Mutating a minibinder against a bacterial deaminase-reductase domain protein

The target was a bacterial bifunctional deaminase-reductase C-terminal domain-containing protein: MAPHRPDRPDDPAAATAGTQAPQGRATWGFTASLDGFITGPEHDMAWLEACPPMGGEVVARLAEPVGVIISGRRGYDAAVAQAAERGELTSEAYGGAWDGVEIVLTHRPEELAGDPSVTALDVDVAEAIRRAHELADGKDVQIISADIARQTLELDLVDELQIFSAPVMLGDGTRAFSAPGGRRIDWELVGTIPGAEAGFGRLYRPRGTAGSGAAAGSSGAG

The starting design was a 66-residue minibinder: MKIKLAKVDAEDVENGKNIVKASDGEEYNLTGVKIAKKETENYTSYDANLTLEDGDIVVIKAKEKK

Modelled complex:
Amino acid sequence: MAPHRPDRPDDPAAATAGTQAPQGRATWGFTASLDGFITGPEHDMAWLEACPPMGGEVVARLAEPVGVIISGRRGYDAAVAQAAERGELTSEAYGGAWDGVEIVLTHRPEELAGDPSVTALDVDVAEAIRRAHELADGKDVQIISADIARQTLELDLVDELQIFSAPVMLGDGTRAFSAPGGRRIDWELVGTIPGAEAGFGRLYRPRGTAGSGAAAGSSGAG
Amino acid sequence: MKIKLAKVDAEDVENGKNIVKASDGEEYNLTGVKIAKKETENYTSYDANLTLEDGDIVVIKAKEKK
């Protein structure tokens, strides 16, 4: 999508007014078993110990284009509890090096008013994604909740999947994507993630948009 | 409702500057807004959320490497 130029009365020329950055990608990354589960039964995560370690350089490279992350209330509460034991909040990831905005979706945003390091919102997923894209100003929006990601997938608002494979089969657990009655979404392989070959780290984008840089249906370099 | 970002120099926050410019090009007054200071080993950061009367939110972020 081409940048939208302002048409306010005091902005007479697009060439002299600020242009909006093209919209970044809404992304979701996950590690799955070979048979498609992201948790074992009873939310068992112990199997992730079998995953090849991903080096810090790869993690930093994946984080660099992210301007906004979206998490859920349960993830926020768990992170706060873990940080309190260490004396550090999760919004201070990488020793405070990440310089972006964390949105927390919750029906009680006032309960998080005491923590201005996050921005709590009581909005549906579609609105959260729209606001996150505006706030990210051309950088990416990363979803870090499987439940929010599922809803975003159902809305066709996920622009990129970052998928890693663990060398295990689980046979049961939580599917990466489950929609009652089924929902087909077609993807194109963009390529592998350099440095994540041992876990077969790879990128997918919606079919017909693999070369696109925008989620709004315009064509362009991604 | 919109969310706007004001990335501010940490020095300006430390010096008591209460007028910030957000991503929409407009200026906002932080007088009376709670600003949280947080220090890690390598960074000092200041964070605030300003909720406007129309429901818009201005997110204020300042970060400086020590």

The site centered on two target loops, Gly95 to Gly100 and Gly114 to Val118, whose exposed backbone offered hydrogen bonds. Nearby lay acidic Glu92 and a largely nonpolar surface formed by Val101, Thr119, Leu121 and Leu135. The binder met this site mainly with its strands, placing hydrophobic side chains on the nonpolar surface and several lysines around the loops.

None of these binders was made or tested, so all structures and binding effects are predictions. Each trial mutated the current lead, the best design up to that point.

Trial 1 was A36I/K61Y. When introduced into the starting binder, the pair was predicted to impair binding severely. Binder Ala36 had rested on target Pro116, while binder Lys61 lay against Val101 and hydrogen-bonded to the Ser117 backbone. The variant could not be placed reliably on the target. Either bulkier side chain might have crowded the interface.

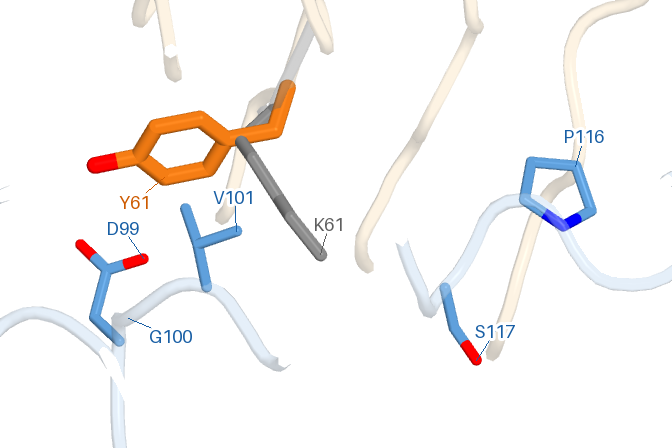
K61Y, overlaid on the earlier pose near target Val101 and Ser117, with the old side chain gray, the new one orange and target residues blue. Dashes in these pictures mark polar contacts in a single prediction; the discussion ignores those that don't recur across predictions.

In trial 2, the binder bearing I3F/K38R performed like the current lead in the predictions and was not kept. Phe3 retained isoleucine's contacts with target Leu121, Arg131 and Leu135 and also reached Ile103 and Thr119. Arg38 formed a salt bridge with target Glu92, which the lysine had only leaned on. These extra contacts brought no evident advantage.

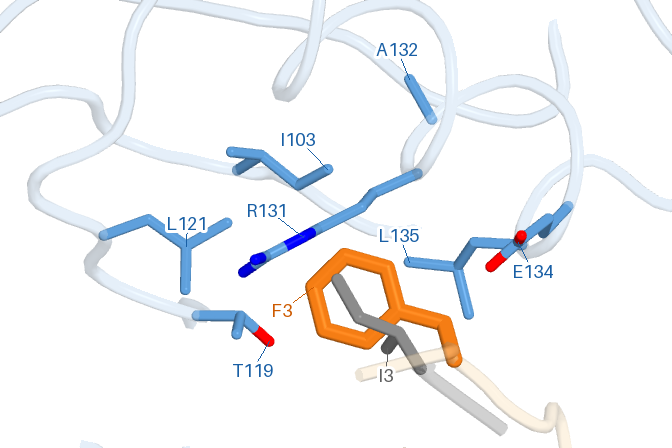
I3F among target Ile103, Thr119, Leu121, Arg131 and Leu135.

The N18D/T40Y substitutions of trial 3 enhanced predicted affinity, and this design became the current lead. Binder Thr40, in a loop, had only grazed target Gly95. Tyrosine lay across Glu92, Gly95 and Gly96 and hydrogen-bonded to Glu92, a plausible fit because glycines leave backbone open to a flat ring. Binder position 18 had no lasting target contact either way. The trial did not separate the two mutations.

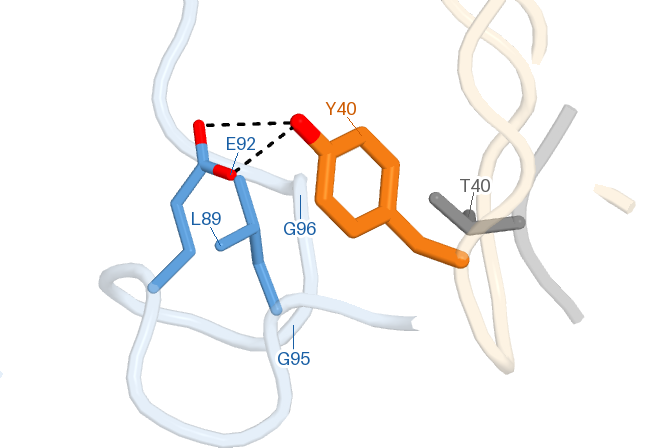
T40Y beside target Glu92, Gly95 and Gly96.

When introduced in trial 4, L5M/K34F impaired modelled binding. On the binder's first strand, Met5 kept leucine's contact with target Val101 and added Gly100. Loop residue Phe34 touched target Gly114 and Pro116, as lysine had. Elsewhere, binder Lys38 gained salt bridges and Val59 lost contact with target Thr119, a mixed picture that did not explain the decline.

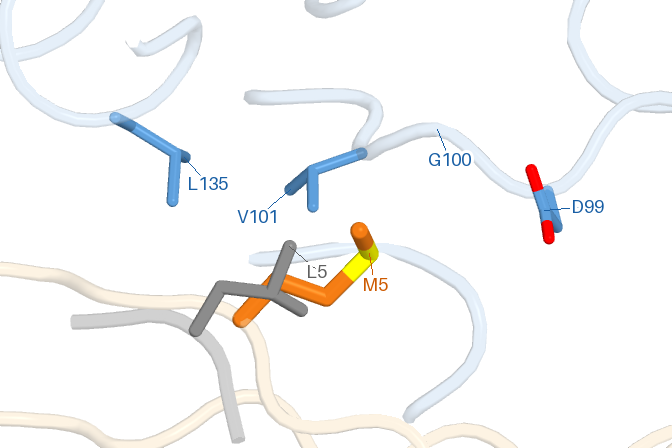
L5M near target Gly100 and Val101.

In trial 5, the binder bearing A36K was predicted to underperform the current lead. Alanine, on the fourth strand, had contacted target Pro116, and lysine added a salt bridge to Asp115. However, binder Asn49 lost its hydrogen bond to target Thr119, Val59 lost contact with that residue, and Met1 lost its backbone hydrogen bond to target Arg131. Accommodating the longer side chain may have shifted the binder.

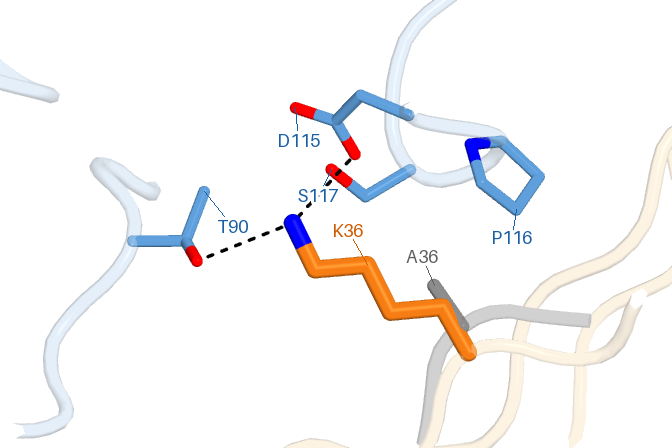
A36K next to target Asp115 and Pro116.

The A36I substitution, alone in trial 6, reduced computed affinity. Isoleucine still met target Pro116, but the hydrogen bond from binder Asn49 to target Thr119 disappeared again. Two chemically different replacements had incurred the same loss, suggesting that this spot suited a small residue.

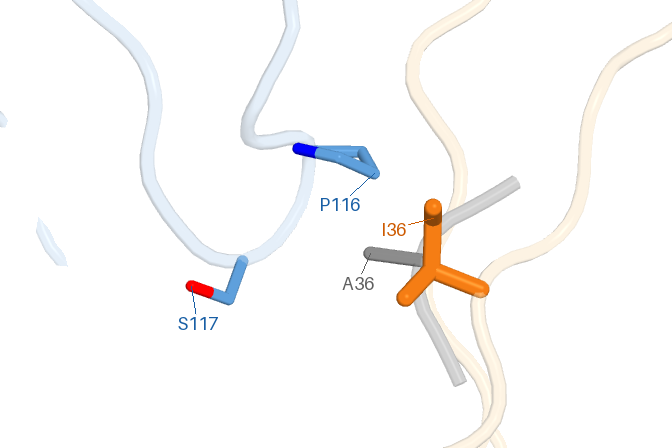
A36I beside target Pro116 and Ser117.

Introducing V59Q/K61N in trial 7 greatly impaired predicted binding. On the binder's sixth strand, Val59 had covered target Val101 and Thr119, and Lys61 had hydrogen-bonded to the Gly100 backbone. No dependable model of the new complex emerged. Glutamine may have been too polar for that surface, or asparagine too short to reach the loop.

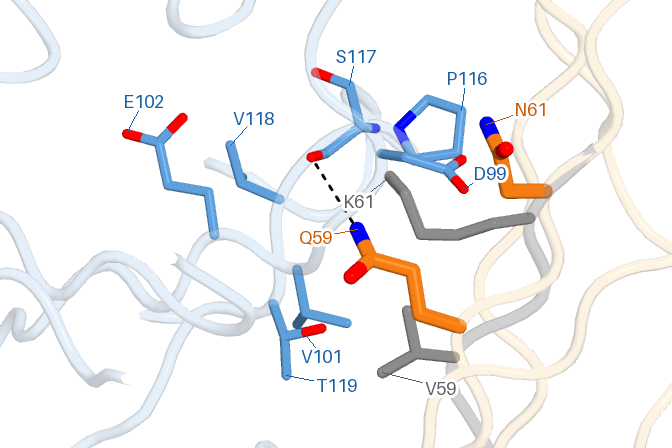
V59Q/K61N with target Val101, Ser117 and Thr119.

The binder bearing I3W/K63N, in trial 8, fell far below the current lead in the predictions. Binder Ile3 had nestled against target Leu121 and Leu135, and Lys63 had hydrogen-bonded to the backbone of target Gly96 and Trp98. The variant's placement was uncertain. Although phenylalanine had been accommodated at position 3, tryptophan could have been too large, or the lysine's bonds could have been missed.

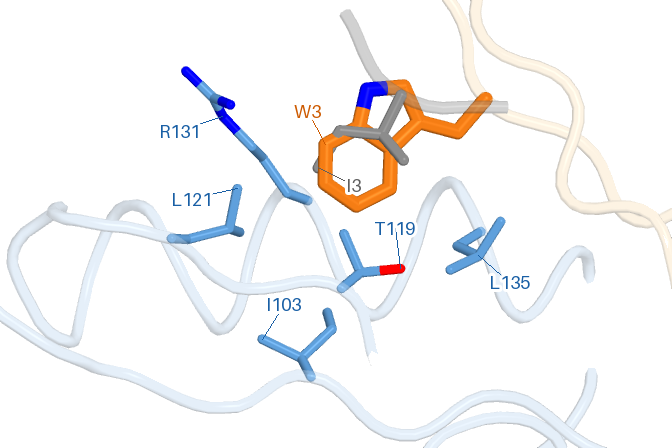
I3W near target Leu121, Arg131 and Leu135.

The Y40T substitution of trial 9 was roughly neutral for predicted affinity. Restoring threonine removed the hydrogen bond to target Glu92 and the packing against Gly95 and Gly96, leaving a faint touch on Glu92. Tyr40 stayed in the current lead, but despite its attractive contacts it could not be given sole credit for the gain in trial 3.

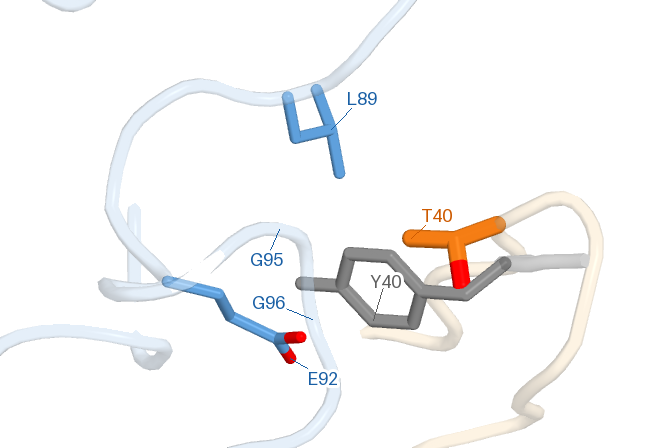
Y40T beside target Glu92, Gly95 and Gly96.

When introduced in trial 10, I35Y/A48F weakened modelled binding. Both binder positions only brushed target Pro116, before and after, so the aromatic rings added little interface. Binder Met1 and Asn49 each lost a hydrogen bond, and Val59 parted from target Thr119. The added bulk may have disturbed the binder's own packing.

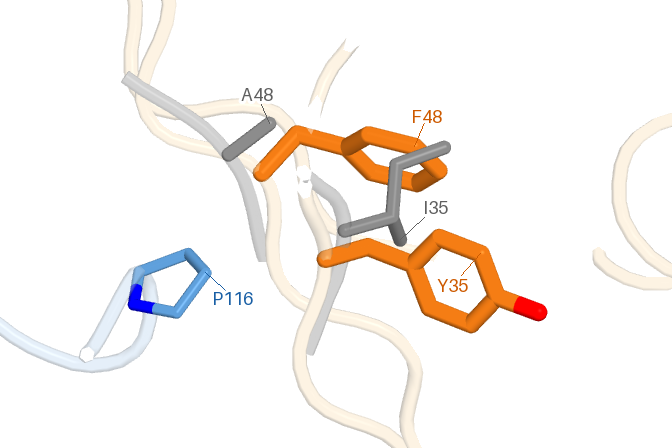
I35Y/A48F with target Pro116.

In trial 11, the binder bearing Y43K was predicted to underperform the current lead by a wide margin. Tyr43, on the fifth strand, had lain against target Gly96 and Ala97, and with lysine there the binder found no convincing position. This single mutation suggested that the loop needed a broad surface that a flexible, charged chain could not supply.

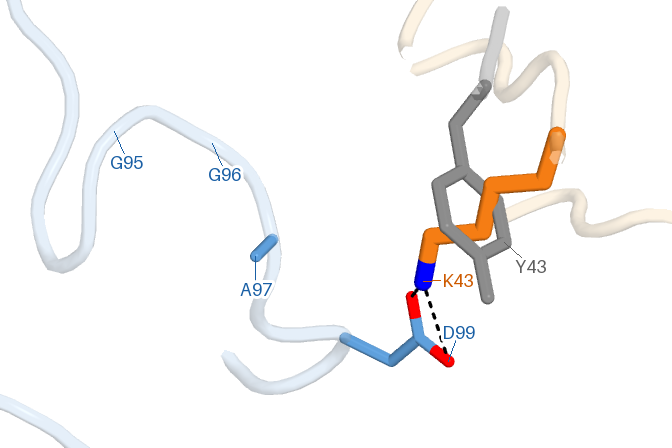
Y43K near target Gly96 and Ala97.

The A22S/K34I substitutions of trial 12 enhanced computed affinity, and both were carried forward. Binder Lys34 had touched target Gly114 and Pro116, whereas isoleucine touched only Pro116, whose nonpolar ring should suit it. Binder position 22 made no persistent target contact before or after. Neither mutation was tried alone, and Phe34 had been part of a losing pair, so hydrophobicity at position 34 was no guarantee.

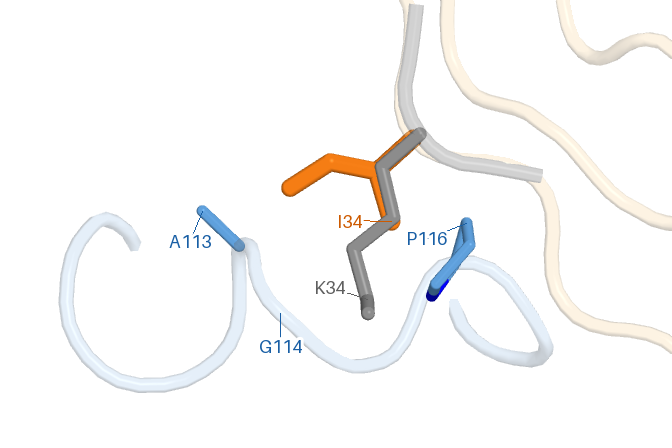
K34I beside target Ala113, Gly114 and Pro116.

When introduced in trial 13, K4F/K61H sharply impaired predicted binding. Binder Lys4 had scarcely reached target Leu135, while Lys61 had hydrogen-bonded to the target's Gly100 backbone. The new contacts could not be modelled with confidence. Every variant replacing Lys61 had now fared very poorly, which implicated this lysine, although each carried a second mutation.

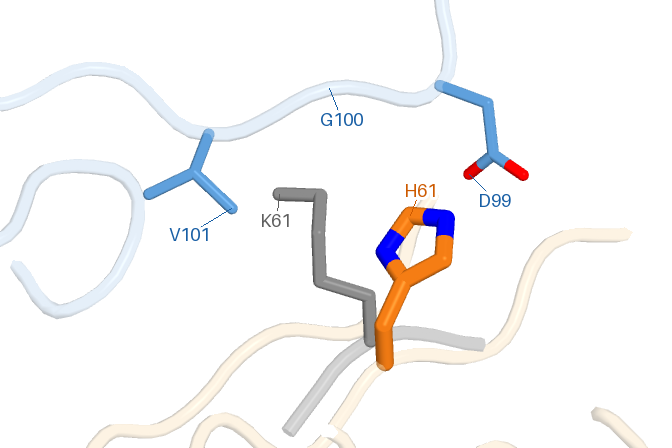
K61H, overlaid on the earlier pose near target Asp99, Gly100 and Val101.

In trial 14, the binder bearing S45T outperformed the current lead in the predictions and replaced it. Ser45, on the fifth strand, had no stable target contact, and threonine just skimmed Gly96. Binder Lys63 moved a backbone hydrogen bond from target Trp98 to Ala97, and binder Lys7 lost its salt bridge to Asp99. These contacts offered little explanation, but beta-branched threonine favors strands and may have steadied the sheet.

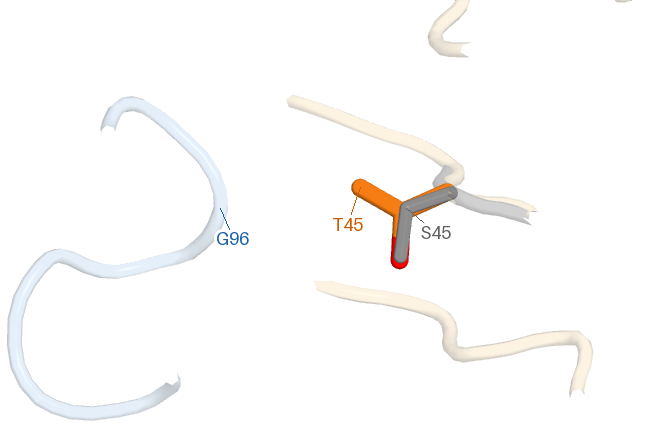
S45T with target Gly96.

The D9N/E26I substitutions of trial 15 left expected affinity about the same and were not kept. Neither binder position, one in a loop and one on the third strand, engaged the target steadily before or after. Removing negative charge away from the interface apparently mattered little.

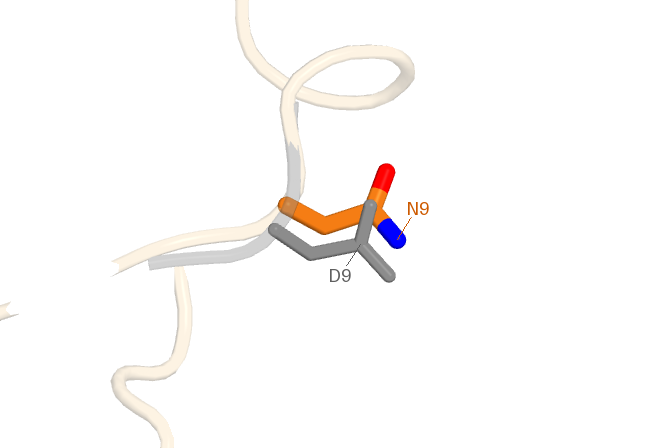
D9N, with no target residue close enough to be drawn.

When introduced in trial 16, K38D was predicted to impair binding severely. Binder Lys38 had formed a salt bridge with target Glu92, and the variant gave no trustworthy bound arrangement. Aspartate probably replaced attraction with repulsion, consistent with the earlier tolerance of positively charged arginine here.

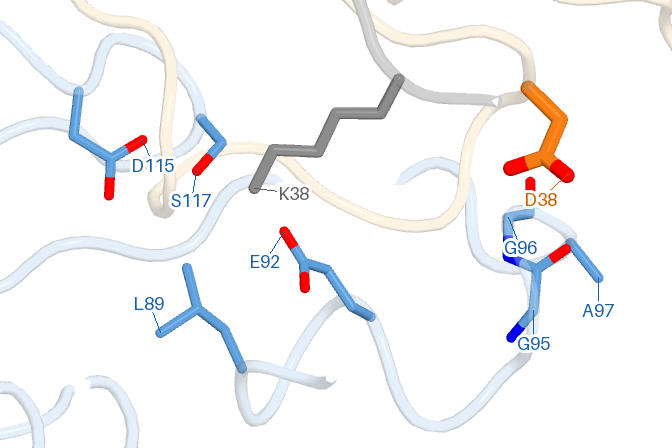
K38D, overlaid on the earlier pose near target Glu92 and Asp115.

The best design came from trial 14, carried N18D/A22S/K34I/T40Y/S45T, and had a confidently modelled interface and far better predicted binding than the start: MKIKLAKVDAEDVENGKDIVKSSDGEEYNLTGVIIAKKEYENYTTYDANLTLEDGDIVVIKAKEKK

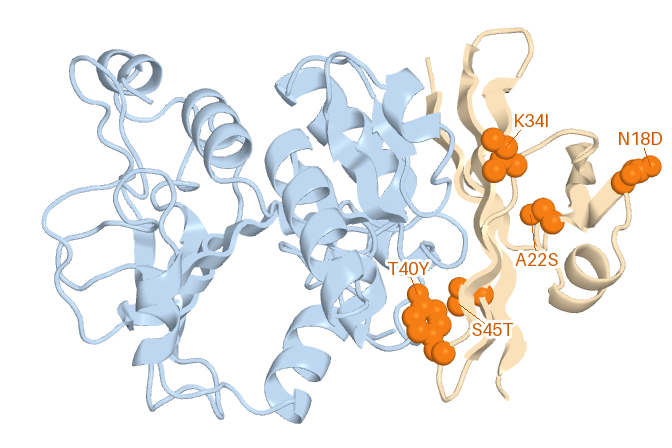
The final complex, with the target pale blue, the binder pale orange and side chains that differ from the start as orange spheres.

The predictions favored a binder that complemented the target's exposed loops and acidic side chains. The clearest evidence supported a positive residue at binder position 38, facing target Glu92, and tyrosine at 43, over Gly96 and Ala97. Long hydrogen-bond donors also appeared useful, with binder Lys61 reaching the target's Gly100 backbone and Lys63 reaching Gly96, Ala97 and Asp99, though both were only mutated alongside other positions.

Against target Pro116, the predictions favored small alanine at binder position 36, with Asn49 nearby hydrogen-bonding to target Val118 and Thr119. Hydrophobic binder residues Ile3, Leu5 and Val59 covered the nonpolar surface, and threonine was preferred to serine at 45. Binder Ile34 and Tyr40 belonged to winning pairs, but their individual value remained unproven. The changes to avoid, by these predictions, were bulk at 36, negative charge at 38, lysine at 43 and, less certainly, the loss of Lys61 or Lys63.